# Recognizing a loop and helix surface on a Legionella ATPase

An exposed protein loop poses a mixed chemical problem. Its backbone and polar side chains are already solvated, so a binder must replace the hydrogen bonds that water supplies while also covering the nonpolar groups between them. The soluble P-type ATPase from Legionella presents such a loop beside helices that carry both aliphatic and charged residues. The binder here is an antibody Fv, with its heavy chain (HC) and light chain (LC) each numbered sequentially. Nothing is measured: the complexes are predicted, and effects on binding are read from computed scores of their interfaces.

Target sequence: MGHSMIKVNIPGFTDLTIHDVILDYNGTLAVDGLLITGVASELIELSKKVTIHVVTGDSLGTAKSELQGIPCNVLIVPPMEQGLAKQNYLQKLNAKETVSIGNGRNDQQVMKDSAVGILILGKEGTAVEALNAADIVVSNIFDAINLLQHPNRLLSTLRS

Starting Fv: VH: QITLKESGPTLVKPTQTLTLTCTFSGFSLDDYRVSVSWIRQPPGKALEWLASIYYDDYKRNNPSLKSRLTVTKDTSKNQVVLTMTNMDPVDTATYYCARMYYDPSGREFSFVWGQGTLVTVSS VL: DIQMTQSPSSLSTSVGDRVTITCRASQGISYDLAWYQQKPGKAPKLLIYAADKLESGVASRFSGSGSGTDFTFTISSLQPEDVATYFCQQYFTELLTFGQGTKLEIK

Computed backbone of the complex, before any changes:
């Protein structure tokens, strides 16, 4: 790999060095356990710059089999405790160098504690609390990944 | 100009292994937006996706057939190879390879088919 | 997997008539829906992608609409060369699935 991190200096926001990305699986990368077309390729490209972590409550191993061949760490957690599990996992990483990307309620605390929290809006709507937890809101996973792949876009979005 | 051509046996006996080669030109599998898919169509029936192979080492097989399918690529030869084990008469179909292009940023999609090859499975 | 259900399964109509074919997905697929034409003994030909975008070189009498789960394919004025089977296909997930097809014939 040519790079081991993503770096950006953001006036009015914390300077960012990103080593890790935490993602949810269903509703973020997949629908009913099946990867969204184009996600695998984008994750493979992103993994050349950062370490990717997928934290999910899919105890049946569907996420693991679907992500086979993609360079990422998969953590299966109890479905009823996903938010706490994601937060605990973030504490094992450097939170100040981690971006979290998610689509909802289970992601609120991890988004608040991460260097950057990116919320993907679902069609079913989103509670105001989820919106308040995020630093950035995008409409799909590809826009979220694109922000990380193009740091000037991230700079423009977060600049105060 | 993108072209794909399927080659291999047209008659296979039950229990044998089918090996089909897709030889293509006009694109590269080094492009992360590009994949090659194998799709079959039994006579008079719907199309069924079998497998896809992507940039790098990523690949996917249809879950209903996954233990029977192996897909590999040789980018230096512009070839993708499908291997399907334990052939049965119900597997008689026209087999196509196709190049898929997908770029979600502009909602761009393209799907270019080979001419197809009929494979008959009979005693 | 995402099941694609087409209606009708066959259709017989006259040259110059408007033809409408529908496709329903078992779950939301956004706009990731393609329409194909297939003539006997030939590979499918892409007509419409992203639900409503016309593929290059395809005649303007073909069109598509819809999003989510309900999609429509239209031929505004049927021509003799349009006799074929038409398929929808979702590409929202990597497990690509196809409609069962609509056989279009001329009376």
């Amino acid at each position: 790999m040519g790079h081991s991190m993503i770096k950006v200096n953001i006036p009015g926001f914390t300077d960012l060095t990103i080593h890790d990305v935490i993602l949810d699986y269903n509703g973020t990368l997949a629908v009913d356990g099946l990867l969204i077309t184009g996600v695998a390729s984008e994750l493979i490209e992103l993994s050349k710059k950062v370490t990717i972590h997928v934290v999910t409550g899919d105890s049946l191993g569907t996420a693991k089999s679907e992500l086979q061949g993609i360079p990422c760490n998969v953590l299966i957690v109890p479905p009823m405790e996903q938010g706490l599990a994601k937060q605990n996992y973030l504490q094992k990483l450097n939170a100040k160098e981690t971006v979290s990307i998610g689509n909802g309620r289970n992601d609120q605390q991890v988004m608040k504690d991460s260097a950057v929290g990116i919320l993907i809006l679902g069609k079913e709507g989103t509670a105001v609390e989820a919106l308040n937890a995020a630093d950035i809101v995008v409409s799909n996973i590809f826009d979220a990944i694109n922000l990380l792949q193009h740091p000037n876009r991230l700079l423009s979005t977060l600049r105060s | 100009q993108i072209t794909l051509k399927e080659s291999g046996p047209t008659l296979v006996k039950p229990t044998q292994t089918l090996t089909l080669t897709c030889t293509f030109s006009g694109f590269s599998l080094d492009d992360y937006r590009v994949s090659v898919s194998w799709i079959r169509q039994p006579p008079g029936k719907a199309l069924e996706w079998l497998a896809s192979i992507y940039y790098d080492d990523y690949k996917r097989n249809n879950p209903s057939l996954k233990s029977r399918l192996t897909v590999t690529k040789d980018t230096s030869k512009n070839q993708v190879v499908l291997t399907m084990t334990n052939m049965d008469p119900v597997d008689t179909a026209t087999y196509y390879c196709a190049r898929m292009y997908y770029d979600p940023s502009g909602r761009e999609f393209s799907f270019v088919w080979g001419q197809g090859t009929l494979v008959t499975v009979s005693s | 997997d995402i099941q694609m259900t087409q209606s009708p399964s066959s259709l017989s109509t006259s040259v110059g008539d408007r033809v409408t074919i529908t496709c329903r997905a078992s779950q939301g697929i956004s706009y990731d829906l393609a329409w194909y034409q297939q003539k006997p003994g030939k590979a499918p030909k892409l007509l419409i992608y992203a639900a409503d975008k016309l593929e290059s070189g395809v005649a303007s009498r073909f069109s598509g609409s819809g999003s989510g789960t309900d999609f429509t394919f239209t031929i505004s004025s049927l021509q003799p060369e349009d006799v074929a089977t038409y398929f929808c296909q979702q590409y929202f997930t990597e497990l690509l699935t196809f409609g069962q097809g609509t056989k279009l014939e001329i009376k």

In the starting model, the third hypervariable loop of the LC, CDR-L3, runs along the target loop from V31 to T37. The HC covers the adjoining helical surface around target S41 and I44 and reaches target E66. Each mutant is built on and compared with the current lead, which at first is this starting design.

## Contacts at target S41 and L34

The first mutation is Y to F at position 32 of the HC, in CDR-H1. The tyrosine lies against target S41 and E45, and its backbone forms a hydrogen bond with S41.

The mutant ranks far lower than the current lead. No reliable pose emerges for the complex. Phenylalanine keeps both the ring and the backbone, so the original contacts do not explain why removing the hydroxyl costs so much.

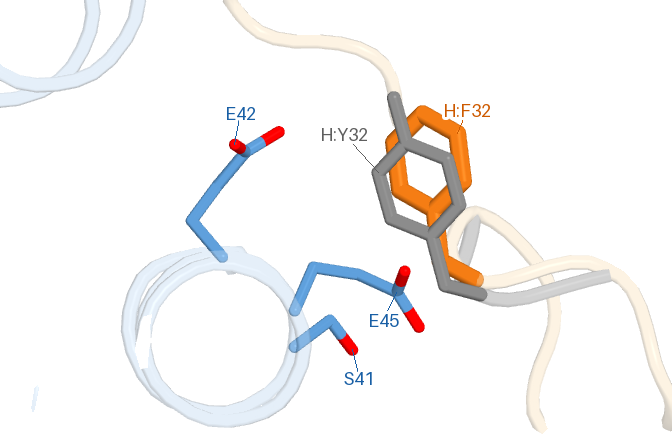
Y to F at HC position 32, laid onto the earlier pose, with the old side chain gray, the new one orange and target S41, E42 and E45 blue. These views use one predicted model apiece and draw its polar contacts as dashes; some don't hold up in repeat predictions, and the text doesn't count them.

On the LC, the next mutant changes L to P at position 95. This CDR-L3 leucine rests against target L34.

Predicted binding is much weaker, and the Fv can no longer be placed with confidence. Proline has less reach than leucine and also restricts the backbone, so it may forfeit the nonpolar contact, distort the loop, or both.

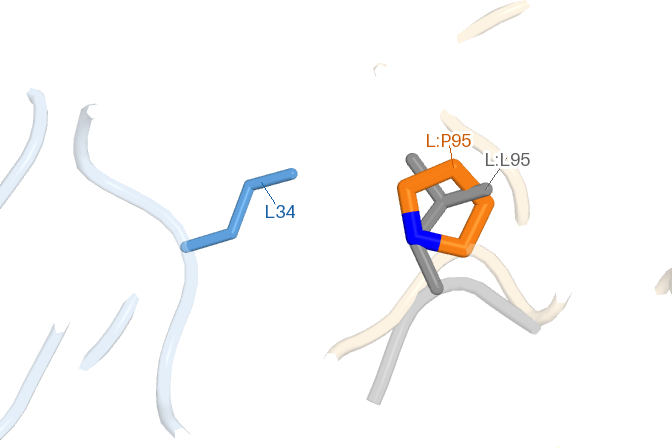
L to P at LC position 95, superimposed on the earlier pose beside target L34.

Another mutant alters the same contact with target L34 through L to T at position 95 of the LC.

It is far inferior by the score, again without a dependable pose. Threonine lacks proline's ring, so that constraint alone cannot account for both results. A shared explanation may be that neither residue extends a nonpolar side chain as far as leucine does. LC L95 stays.

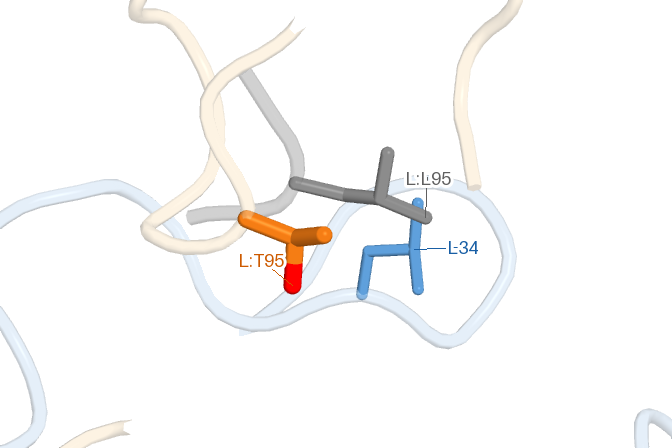
L to T at LC position 95, shown with target L34.

## The helical surface and the approach to target T37

One double mutant combines Y to R at position 32 of the HC with Y to S at position 91 of the LC. HC Y32 touches target S41 and E45, while LC Y91 hydrogen-bonds through its backbone to target T37.

The pair is computed to be strongly unfavorable, and its binding geometry is uncertain. Arginine could in principle pair with target E45, but there is no trustworthy model to show this. Losing the LC ring might loosen CDR-L3, although the two effects cannot be separated.

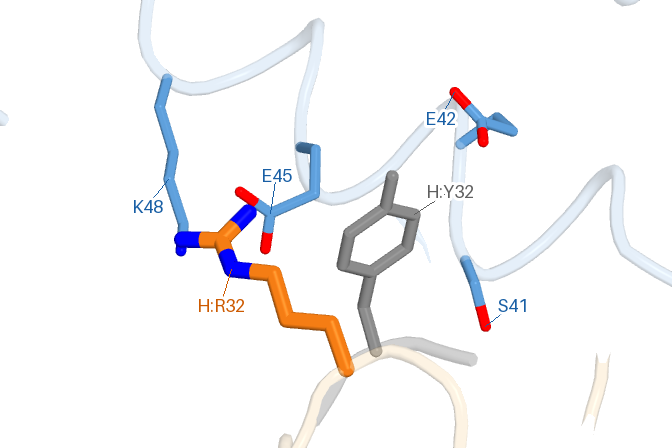
Y to R at HC position 32, placed on the earlier pose with target S41, E42, E45 and K48.

The next mutant carries R to N at position 60 of the HC and Y to F at position 91 of the LC. HC R60, in CDR-H2, forms a salt bridge with target E66, and LC Y91 supplies its backbone bond to target T37.

Together the mutations are predicted to diminish binding sharply, leaving no well-defined complex. The shorter, neutral asparagine cannot keep an ion pair, which is a plausible cause. The LC change looks milder, but it is not tested alone and may contribute.

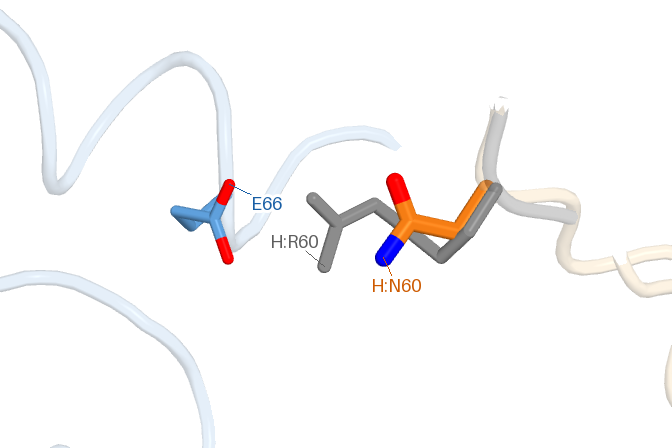
R to N at HC position 60, overlaid on the earlier pose near target E66.

Within CDR-H2, Y to Q at position 58 of the HC is paired with R to L at position 60. HC Y58 spreads over target A40, I44, G69 and I70, close to the salt bridge from HC R60 to target E66.

This mutant ranks far below the current lead, and its pose is unreliable. Glutamine probably covers the largely nonpolar patch less well than an aromatic ring, and leucine offers the glutamate no countercharge. Either loss, or both, could be responsible.

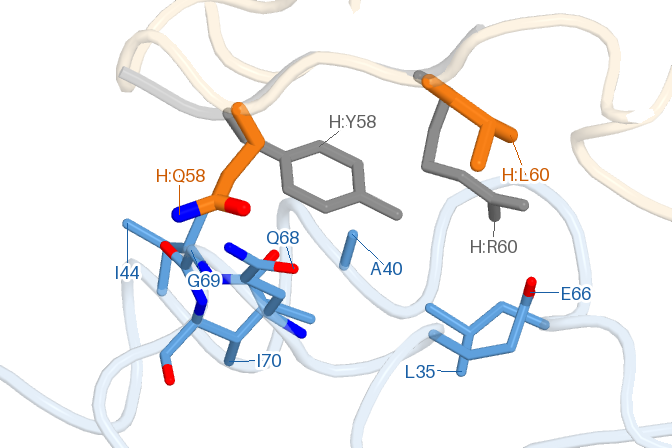
Y to Q at HC position 58 and R to L at HC position 60, laid onto the earlier pose with target L35, A40, I44, E66, Q68, G69 and I70.

Another HC pair is D to G at position 56 and Y to D at position 102. HC D56 only grazes target I44, whereas HC Y102, in CDR-H3, lies over target T37 and G38.

Predicted binding is far weaker, with no pose firm enough to inspect. Aspartate at position 102 would put a small, strongly solvated charge where a ring covers the target loop, and glycine may make CDR-H2 more flexible. Neither mutation is retained.

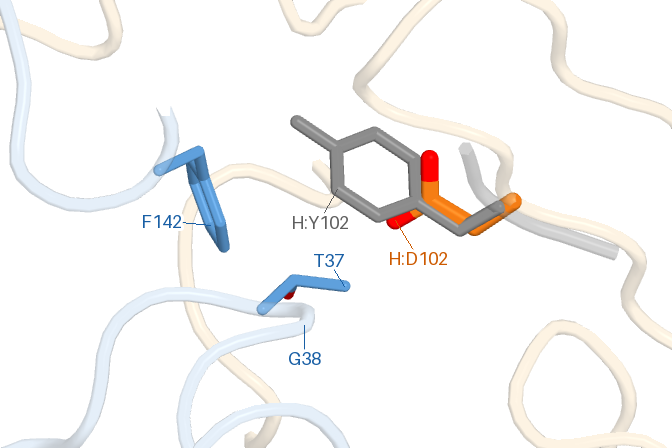
Y to D at HC position 102, set on the earlier pose with target T37, G38 and F142.

## CDR-L3 along the target loop

A single mutation follows, F to L at position 92 of the LC. The phenylalanine side chain meets target V31, while its backbone hydrogen-bonds to target T37, including a bond between the two main chains.

The mutant is far superior by the score and becomes the current lead. Leucine keeps the same contact with V31 and the same bonds to T37, so no new partner explains the gain. A smaller, more adaptable side chain may simply fit against the valine more easily while the backbones stay paired.

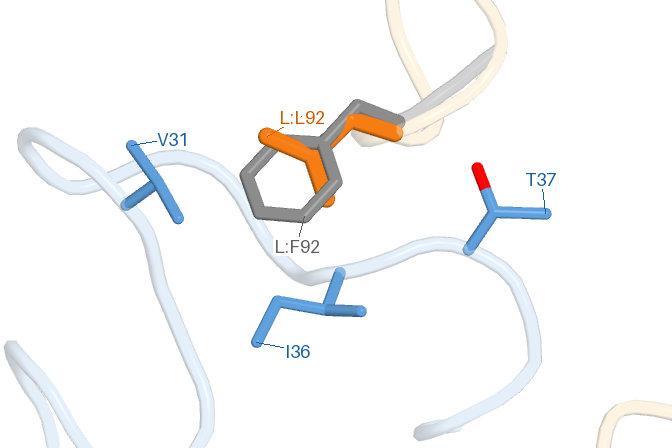
F to L at LC position 92, shown with target V31, I36 and T37.

The neighboring LC residues change next, T to V at position 93 and E to Y at position 94. LC T93 touches target L34. LC E94 contacts target L35, pairs with its backbone and sits near the carboxylate of target E66. Both LC residues bond to target T37 through their backbones.

The combination is predicted to boost binding and joins LC L92 in the current lead. The backbone bonds persist. LC V93 now touches both target L34 and L35, and LC Y94 lies against L34, L35 and E66, forming a hydrogen bond with the glutamate. Relief of charge repulsion and broader nonpolar contact are both likely contributors, but neither mutation can be credited alone.

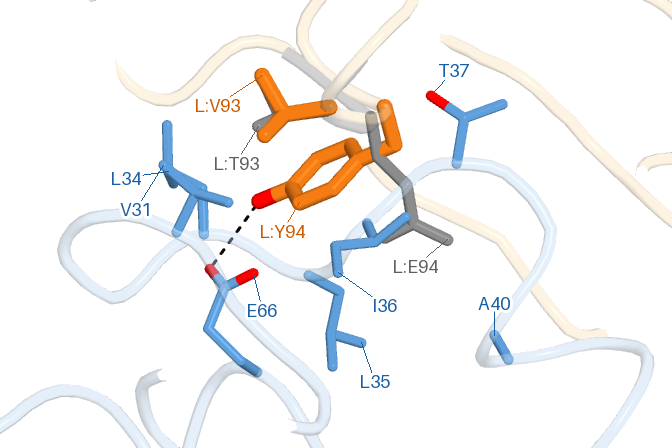
T to V at LC position 93 and E to Y at LC position 94, with target V31, L34, L35, I36, T37, A40 and E66.

## Side chains around target V31, T37 and S41

On this background, Y to F at position 32 of the HC is combined with Y to H at position 102 of the same chain. The former tyrosine contacts target S41 and E45, and the latter covers target T37 and G38.

The result is computed to be strongly unfavorable, and no convincing complex is obtained. The position 32 mutation has already fared badly in the starting design, but this mutant cannot show how the loss is shared.

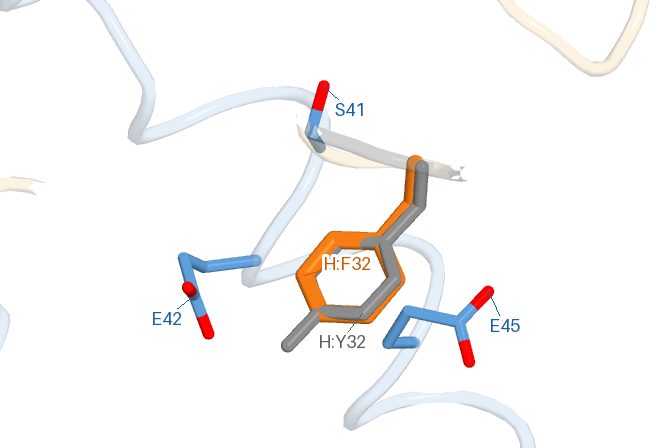
Y to F at HC position 32, superimposed on the earlier pose with target S41, E42 and E45.

The next mutant has F to M at position 111 of the HC and L to Y at position 92 of the LC. HC F111 makes no consistent contact with the target. LC L92 touches target V31 and bonds through its backbone to T37.

It ranks lower than the current lead and is set aside. LC Y92 preserves those interactions, and HC M111 has no steady target partner either. Since phenylalanine is also inferior to leucine at position 92, an aromatic ring may fit less well there. An indirect effect of the methionine on the Fv remains possible.

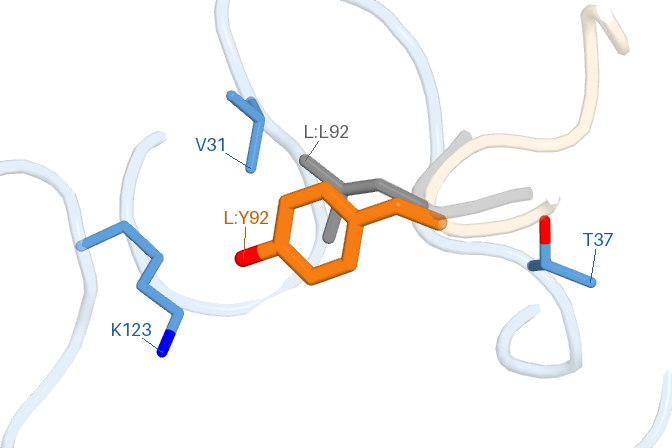
L to Y at LC position 92, shown with target V31, T37 and K123.

Y to H at position 102 of the HC is then made alone, replacing the ring that covers target T37 and G38.

Predicted binding is much weaker, and the placement of the Fv becomes uncertain. This mutation is therefore enough to cause a large predicted loss without any change at HC position 32. Histidine, like the aspartate tried earlier, is smaller and more polar than tyrosine, which suggests that this spot needs a broad packing surface.

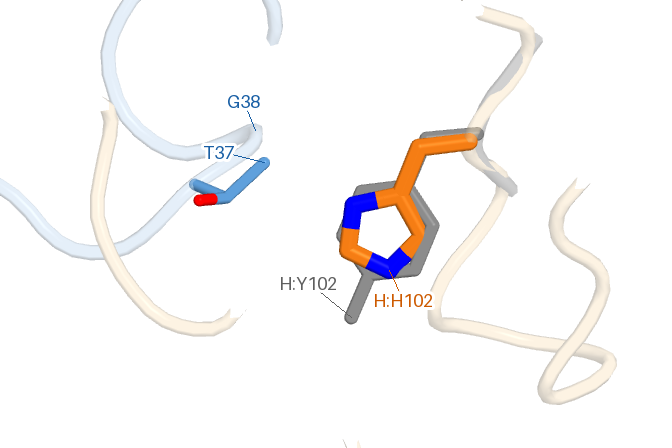
Y to H at HC position 102, overlaid on the earlier pose with target T37 and G38.

In CDR-H1, Y to K at position 32 of the HC comes together with R to G at position 33. HC Y32 has its contacts with target S41 and E45, while HC R33 just brushes target E42.

The mutant ranks higher, and both mutations enter the current lead. Neither new residue keeps a steady contact with the target. Instead, HC Y55 and D56 now lie against target S41, and D56 hydrogen-bonds to it. Elsewhere, HC Y58 loses contact with target G69, HC Y102 leaves target G38, and HC R60 gives up a hydrogen bond to the backbone of target E66.

The gain may come from a resettling of the HC that lets CDR-H2 take over S41. Tyrosine at position 32 is thus dispensable in this setting, despite the poor showing of mutants with phenylalanine or arginine there. Whether the lysine, the glycine or their combination permits the shift is unresolved.

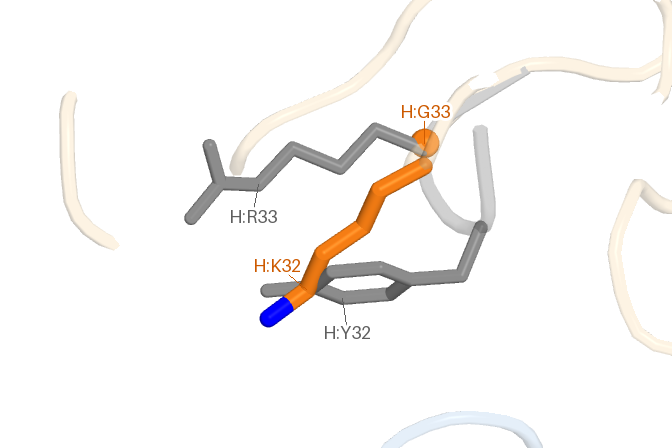
Y to K at HC position 32 and R to G at HC position 33, with the old binder laid onto the new pose and no target residue close enough to be drawn.

## From target L34 to the start of the helix

The next mutation is Y to S at position 94 of the LC. In the current lead, this tyrosine is modelled differently than when it was introduced. It lies along target L35, I36, T37, G38 and A40 and hydrogen-bonds to the backbone of G38, V39 and A40, while its own backbone still bonds to L35 and T37.

The mutant is inferior by the score, so tyrosine is kept. Serine retains the main-chain bonds to L35 and T37 but loses the packing and the bonds to G38, V39 and A40. The ring apparently both covers the loop and carries a hydroxyl to backbone groups that serine cannot reach.

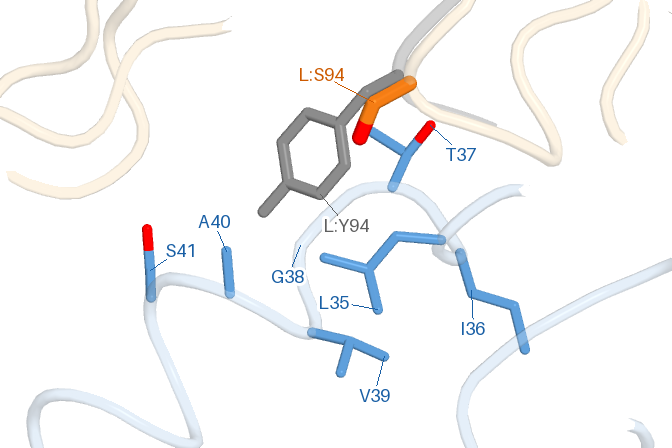
Y to S at LC position 94, beside target residues L35 through S41.

A further LC mutant combines L to I at position 92 with V to K at position 93. LC L92 meets target V31, LC V93 meets target L34 and L35, and both backbones bond to target T37.

These mutations are predicted to diminish binding greatly, and no reliable pose results. Isoleucine branches close to the backbone and might disturb its pairing with the target, while lysine would bring a charge next to two leucines. Their separate costs are unknown.

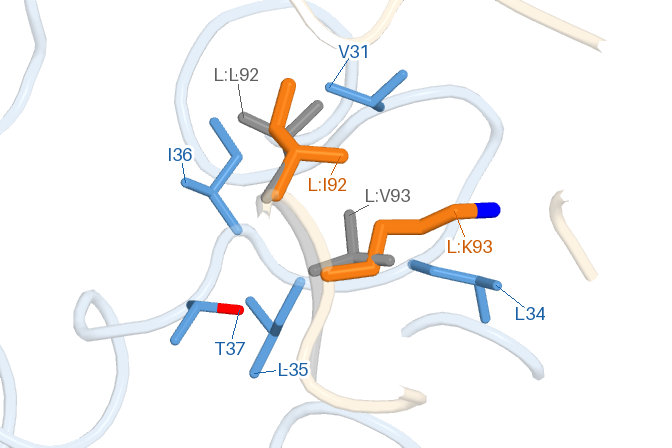
L to I at LC position 92 and V to K at LC position 93, with target V31, L34, L35, I36 and T37.

## The interface as a whole

The best design overall carries Y to K at position 32 and R to G at position 33 of the HC, together with F to L at position 92, T to V at position 93 and E to Y at position 94 of the LC. It ranks far higher than the starting design, and its interface is predicted with confidence.

Final Fv: VH: QITLKESGPTLVKPTQTLTLTCTFSGFSLDDKGVSVSWIRQPPGKALEWLASIYYDDYKRNNPSLKSRLTVTKDTSKNQVVLTMTNMDPVDTATYYCARMYYDPSGREFSFVWGQGTLVTVSS VL: DIQMTQSPSSLSTSVGDRVTITCRASQGISYDLAWYQQKPGKAPKLLIYAADKLESGVASRFSGSGSGTDFTFTISSLQPEDVATYFCQQYLVYLLTFGQGTKLEIK

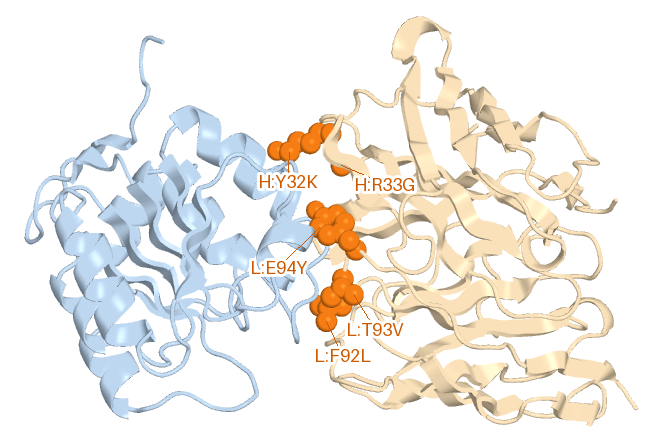
The whole final complex, with the target pale blue, the binder pale orange and the side chains that differ from the start as orange spheres.

The predictions favor a binder whose backbone at LC positions 91 to 94 hydrogen-bonds to target T37 and pairs with L35. Around these bonds they favor aliphatic side chains: leucine at LC 92 against target V31, valine at LC 93 against L34 and L35, and a retained leucine at LC 95. At LC 94 they favor tyrosine, which can cover the loop and reach the backbone at the start of the helix.

On the HC, the preferred arrangement has Y58 over target A40, I44 and I70, R60 paired with E66, Y102 on T37 and P104 against F142. HC Y55 and D56 engage target S41, and HC positions 32 and 33 need not touch the target. Support for HC Y58, HC R60 and LC V93 comes only from modelled contacts and double mutants, and HC Y55 and P104 are never varied.

The clearest changes to avoid are proline or threonine at LC 95, serine at LC 94, an aromatic ring at LC 92 and a smaller polar residue at HC 102. More tentatively, the predictions disfavor a charge beside target L34 and L35, an acidic residue near target E66, and loss of the arginine that pairs with it.